Reading an antibody interface with an ArsR-type protein

An aspartate sits in a loop of the target, an HTH arsR-type domain-containing protein, just past a helix ending in lysine, glutamine and phenylalanine. An antibody Fv is modelled against this stretch and a neighbouring helix.

Target sequence: MNDQIIRVTRALNHPIRIQILYYLNDNQKSSVNNLVKQFDVSQPAISRHLRILEEAKLVKSEQVKQERYYSLEDKHVIKILDVLRRHVNEDF

Starting Fv: VH: QVQLQESGPGLVKPSETLSLTCTVSGFSVTSASIHWVRQAPGKGLEWLGVIWPDRDTLYNTPFTSRLTISVDTSKNQFSLKLSSVTAADTAVYYCARLEEVAFAHWGQGTLVTVSS VL: EIVLTQSPDFQSVTPKEKVTITCRASQSIYIMLHWYQQKPDQSPKLLIKHYNILESGIPSRFSGSGSGTDFTLTINSLEAEDAATYYCQQSFGLPRTFGQGTKLEIK

Predicted complex (target, then binder):
Amino acid sequence: MNDQIIRVTRALNHPIRIQILYYLNDNQKSSVNNLVKQFDVSQPAISRHLRILEEAKLVKSEQVKQERYYSLEDKHVIKILDVLRRHVNEDF
Amino acid sequence: QVQLQESGPGLVKPSETLSLTCTVSGFSVTSASIHWVRQAPGKGLEWLGVIWPDRDTLYNTPFTSRLTISVDTSKNQFSLKLSSVTAADTAVYYCARLEEVAFAHWGQGTLVTVSS
Amino acid sequence: EIVLTQSPDFQSVTPKEKVTITCRASQSIYIMLHWYQQKPDQSPKLLIKHYNILESGIPSRFSGSGSGTDFTLTINSLEAEDAATYYCQQSFGLPRTFGQGTKLEIK
């Protein structure tokens, strides 16, 4: 059985993916197109980032009409980042 | 090599339209966004706006009625137009490109002076 | 919009000394702060991205630190070539915004 912890650590190993998680924390949900413009990253690249985050169960998606919206999977997602920052002696 | 180079008229009369181009190389204008930033003499950096690959734009609030950013794919150029200029629009104008959300690539800048 | 406030506006410093410049955001921007150096008559140059990641080719005397609203650029042993104006910039929100700048002068 594949270890989901490994998927989480791999998914967090990218600055843009960390930024997406914080953005969704503040904005509740966002479409792919809005994330493309917010982070100025190509649609294929943002979709790949979101797939990696979704496979790690850090984000979830729903289809609304013609757009796919993403949100944090649960409240633990940001707590994981907060614990990591405290470990490296940084605060938000 | 990503390179950006601004060009423009140098001098513009008040109430007229400032028109600049940003000529790029090392990437496709159809696959990347371009941001415009200006700097008045002795002052700080001011973000003006962006054009995305889908041609959508976003302008900083003070400029929404006066600013137009566009792209010409046949010339590999981005353009900026600022209408109804005053002396407050005198600045060095930069085009810039993001790399991993930070402005890693800047043109050399072009000074535009608004004077009668 | 997200306002970035730098401190100090100006600092005159002696070579070899440690220099600290701060940037405060009007709201949490998490890790999405970047630092730029601008020398007279030059374009801004990216120094540090994502608050503490040094851009390739930047000397190791530069470092960044911070927390969600309070960020610091440190130059551990100032060189004469470090005389410049330094800007912070946030990428968390639109519009993108810059701090007002900090000018470093060498004595």

Residues marked heavy or light belong to the antibody and are numbered sequentially along each chain. All structures and outcomes here are computed, and none has been confirmed by experiment. The starting Fv is the first lead.

Q: Heavy W52 lies against target K37 and hydrogen-bonds to its backbone. Is heavy W52L predicted to be a poorer binder than the current lead?

A: Yes, far poorer, so the lead stays. The mutant cannot be placed reliably, leaving its contacts unknown. Leucine lacks tryptophan's broad ring and hydrogen-bond donor, and either may matter.

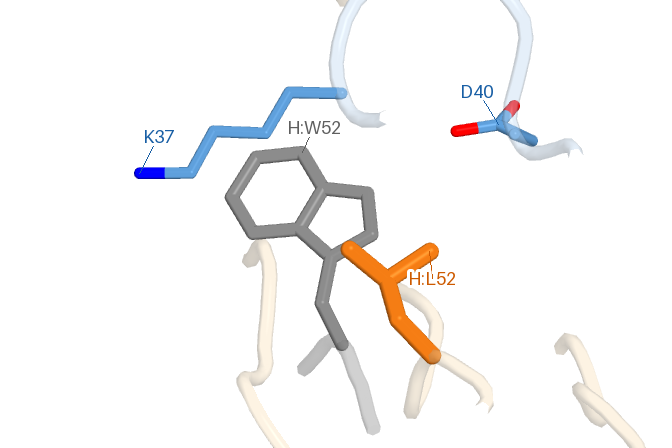
Heavy W52L near target K37 and D40, with the old side chain gray, the new one orange and target residues blue. Here and below, any dashes link polar atoms that lie close in one sampled model; the discussion ignores those that don't recur across predictions.

Q: Heavy L98 rests on target D40, while light L94 grazes target K37 and Q38. True or false: heavy L98M/light L94Q would outperform the current lead in predicted binding.

A: True, and both changes carry forward. The new residues touch the target much as the old ones do, so the contacts do not explain the gain.

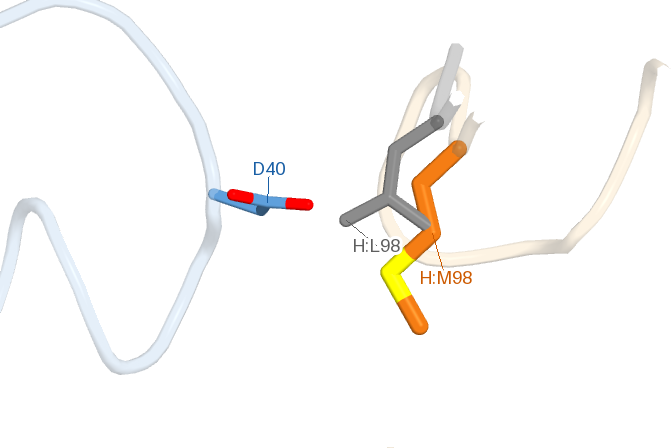
Heavy L98M beside target D40.

Q: Light I31 contacts target P15, I18 and Q19, light F92 lies against target Y22 and Y23, and light Q94 brushes target K37 and Q38. Does light I31L/F92Y/Q94L strengthen or weaken the modelled complex?

A: It strengthens it and becomes the lead. Light L31 contacts target I18, Q19 and R85, and the restored light L94 stays peripheral. Light Y92 keeps a backbone hydrogen bond to target Q38 and adds a bond to target D26. A hydroxyl suits that carboxylate, but no single change can take the credit.

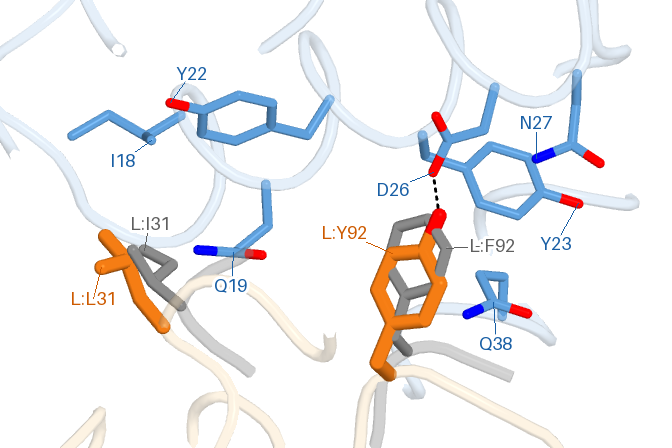
Light F92Y and I31L among target I18, Q19, Y22, Y23, D26 and Q38.

Q: Heavy W52 rests on target K37, and light Y30 and Y92 both hydrogen-bond to target D26. Is heavy W52S/light Y30H/light Y92R expected to make the antibody stickier?

A: No, far less sticky, and it is set aside. No trustworthy arrangement of the complex emerges. Losing the tryptophan is a plausible cause, given heavy W52L, though the light changes may contribute.

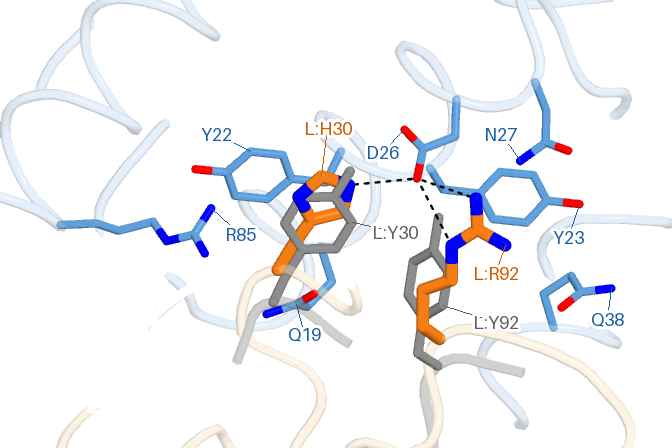
Light Y92R and Y30H near target Y22, Y23, D26 and Q38.

Q: Heavy V101 sits against target F39. Could you say whether heavy V101S loses or gains predicted affinity?

A: It gains, and takes the lead. Serine hydrogen-bonds to the backbone of target F39 through both its own backbone and its hydroxyl, while light R96 picks up a bond to the backbone of target K37. This helix end probably rewards a small polar partner for its exposed backbone groups.

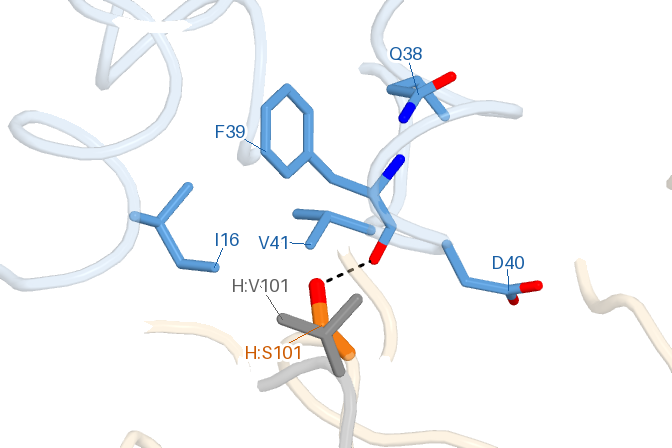
Heavy V101S with target I16, Q38, F39, D40 and V41.

Q: Light M32 presses against target Q19 and F39. Is light M32A predicted to be a poorer binder than the current lead?

A: No, a better one, and the change is kept. Alanine only grazes target Q19. Since less contact does better here, methionine may be crowding the interface.

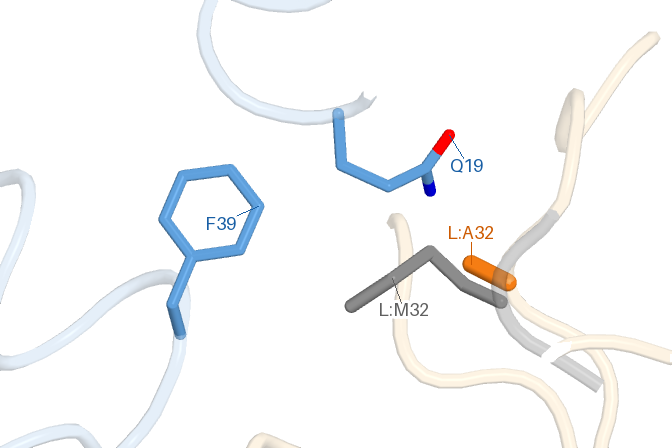
Light M32A beside target Q19 and F39.

Q: Light Y92 touches target Y23, hydrogen-bonds to target D26 and bonds through its backbone to target Q38. True or false: light Y92G would outperform the current lead in predicted binding.

A: False, the two roughly tie, and tyrosine stays. Glycine retains only the backbone bond, while heavy E100 gains a hydrogen bond to target H14. The ring seems dispensable, or its loss is offset elsewhere.

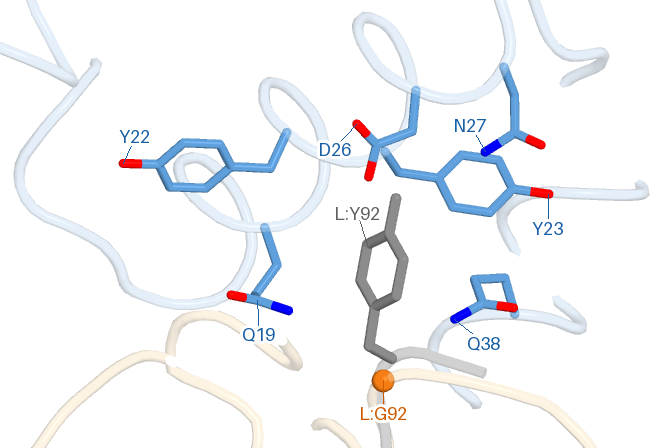
Light Y92G near target Y23, D26 and Q38.

Q: Heavy E100 lies against target I16. Does heavy E100L strengthen or weaken the modelled complex?

A: It weakens it, so glutamate remains. Leucine merely skims target H14 and I16. Light H50 gains a hydrogen bond to target Q19, but backbone bonds from heavy S101 to target F39 and from light L31 to target Q19 disappear. A hydrophobic residue here apparently unsettles the surrounding fit.

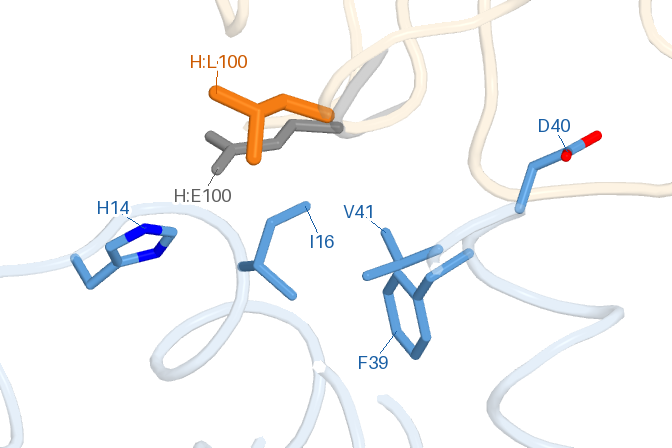
Heavy E100L with target H14, I16 and F39.

Q: Light L94 has only glancing contact with target Q38. Is light L94W expected to make the antibody stickier?

A: No, about equally sticky, and the lead holds. Tryptophan hydrogen-bonds to target Q38, light H50 bonds to target Q19, and heavy E100 reaches target V41. However, light R96 loses its salt bridge with target D40, and light L31 its backbone bond to target Q19. The gains and losses may cancel.

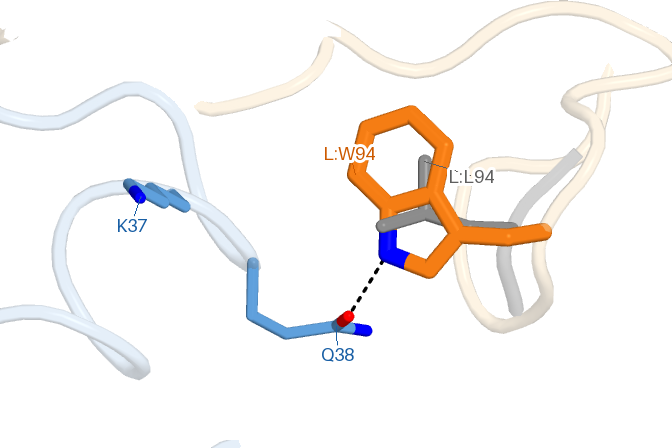
Light L94W beside target K37 and Q38.

Q: Heavy D54 forms a salt bridge with target K37. Would you expect heavy D54Y to lose or gain affinity?

A: Predicted affinity hardly moves, and the change is not kept. Tyrosine finds no lasting contact, while heavy D56 settles against target K37. That neighbouring aspartate may be enough to satisfy the lysine.

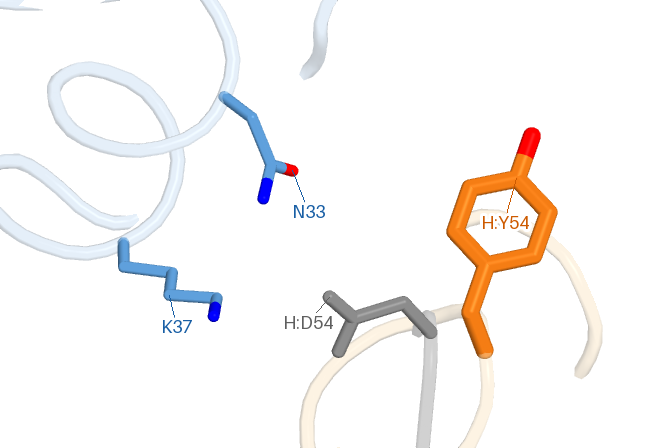
Heavy D54Y near target N33 and K37.

Q: Light Y30 lies against target Y22 and D26, light Y92 touches target Y23, and both hydrogen-bond to target D26. Is light Y30H/Y92N predicted to be a poorer binder than the current lead?

A: No, about equivalent, so the lead is unchanged. Histidine preserves the contact with target Y22 and the bond to D26. Asparagine keeps only the backbone bond to target Q38, and light L31 loses its packing against target I18 and Q19. Histidine, also a polar aromatic, probably covers much of the role of light Y30.

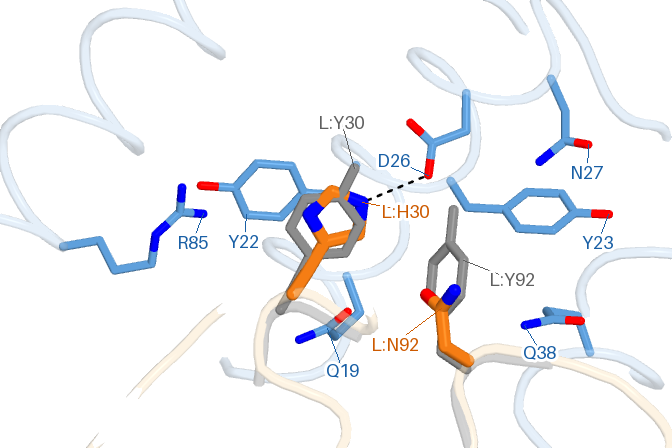
Light Y30H/Y92N among target Y22, Y23, D26 and Q38.

Q: Light A32 grazes target Q19, and light S91 grazes target Q38. True or false: light A32H/S91T would outperform the current lead in predicted binding.

A: False, it falls far short and is dropped. Histidine presses on target Q19 and hydrogen-bonds to it, threonine stays marginal, and heavy H35 closes on target D40. Yet heavy E100 leaves target I16, and the backbone bonds from heavy S101 to target F39 and light L31 to target Q19 break. Bulk at light 32 may wedge the partners apart, although threonine's share is unknown.

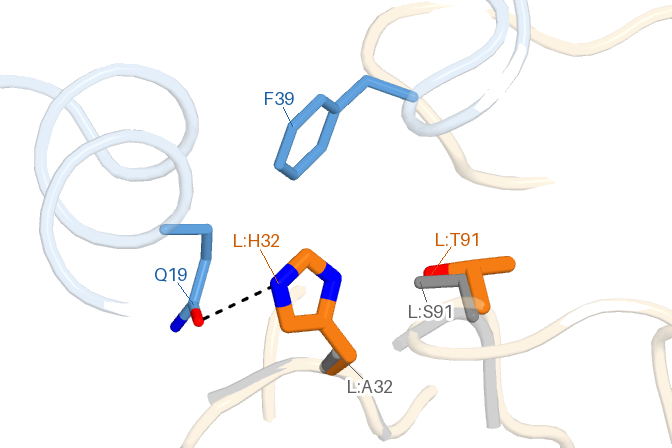
Light A32H/S91T with target Q19 and F39.

Q: In the current lead, heavy E100 contacts target I16. Does heavy E100W strengthen or weaken the modelled complex?

A: It weakens it greatly and is not kept. Tryptophan lies against target H14 and P15, and light H50 bonds to target Q19. The same backbone bonds vanish as with heavy E100L, along with the salt bridge from light R96 to target D40. The larger ring likely causes a larger disturbance.

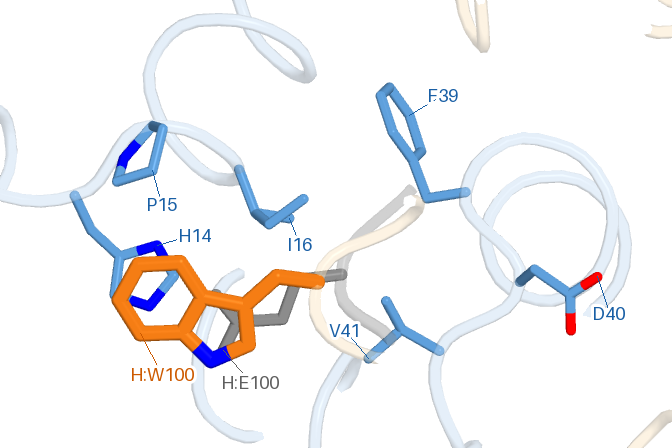
Heavy E100W near target H14, P15, I16, F39 and D40.

Q: Light A32 scarcely reaches target Q19. Is light A32L expected to make the antibody stickier?

A: No, less sticky, so alanine stays. Leucine contacts target Q19 and F39, as methionine does, and light H50 meets target I16. Again added contact accompanies a worse result, suggesting that space is tight here.

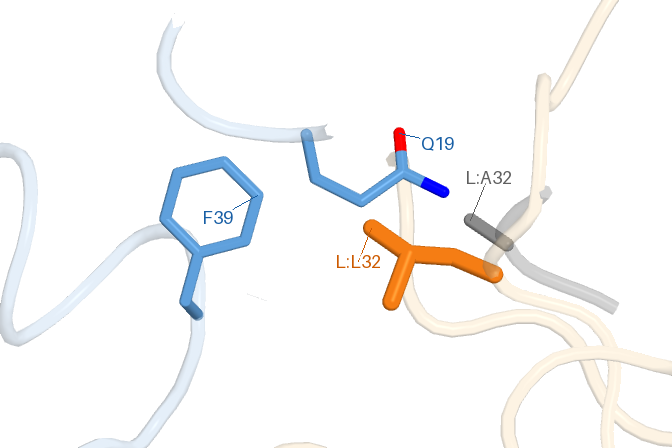
Light A32L beside target Q19 and F39.

Q: Light L31 nestles against target I18 and Q19, bonding to the latter through its backbone, and light I53 rests on target P15. Can you tell whether light L31Q/I53V loses or gains predicted affinity?

A: It loses, and the lead stands. Glutamine retains only the contact with target I18, and valine has no consistent partner, though light H50 gains a bond to target Q19. Reduced hydrophobic cover of this helix is a likely reason, but the changes cannot be separated.

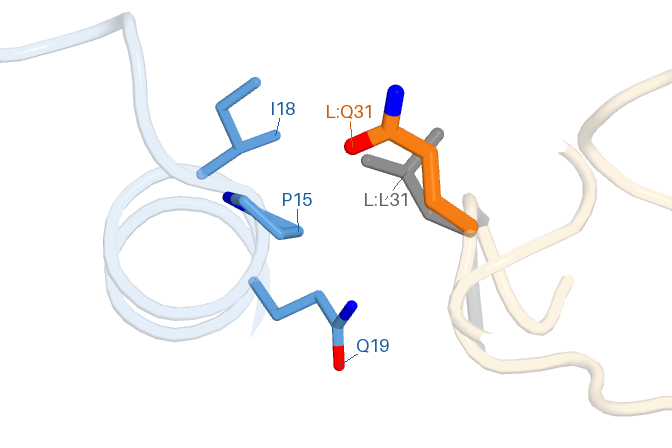
Light L31Q near target P15, I18 and Q19.

The best design of the series carries heavy L98M/V101S and light I31L/M32A/F92Y. It is predicted to bind far better than the start, with a confidently modelled interface.

Final Fv: VH: QVQLQESGPGLVKPSETLSLTCTVSGFSVTSASIHWVRQAPGKGLEWLGVIWPDRDTLYNTPFTSRLTISVDTSKNQFSLKLSSVTAADTAVYYCARMEESAFAHWGQGTLVTVSS VL: EIVLTQSPDFQSVTPKEKVTITCRASQSIYLALHWYQQKPDQSPKLLIKHYNILESGIPSRFSGSGSGTDFTLTINSLEAEDAATYYCQQSYGLPRTFGQGTKLEIK

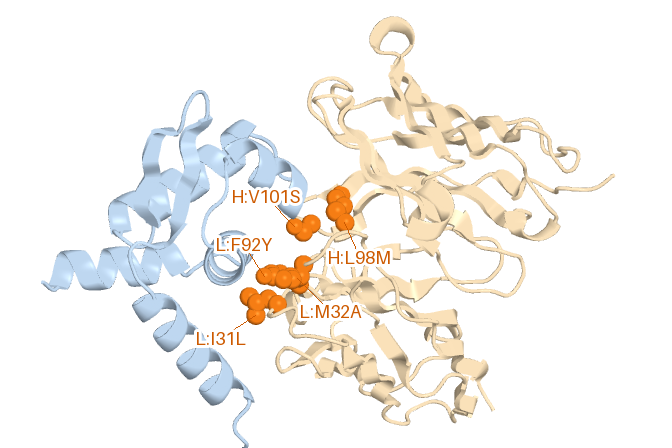
The whole final complex, with the target pale blue, the antibody pale orange and side chains that differ from the start as orange spheres.

Around target K37 to D40, the predictions favor a largely polar network. Heavy S33, heavy H35 and light R96 engage target D40, with heavy M98 alongside, and a small polar residue at heavy 101 meets the backbone of target F39. Target K37 is best served by tryptophan at heavy 52, with acidic heavy D56 nearby. Along the helix from target P15 to D26, they favor hydrophobic residues at light 31 and 53, judged as a pair, a tiny side chain at light 32, and a hydrogen-bonding aromatic at light 30.

Heavy 54, light 92 and light 94 appear more forgiving. The changes to avoid, by these predictions, are shrinking heavy W52, adding bulk at light 32, and replacing heavy E100 with a large hydrophobic residue.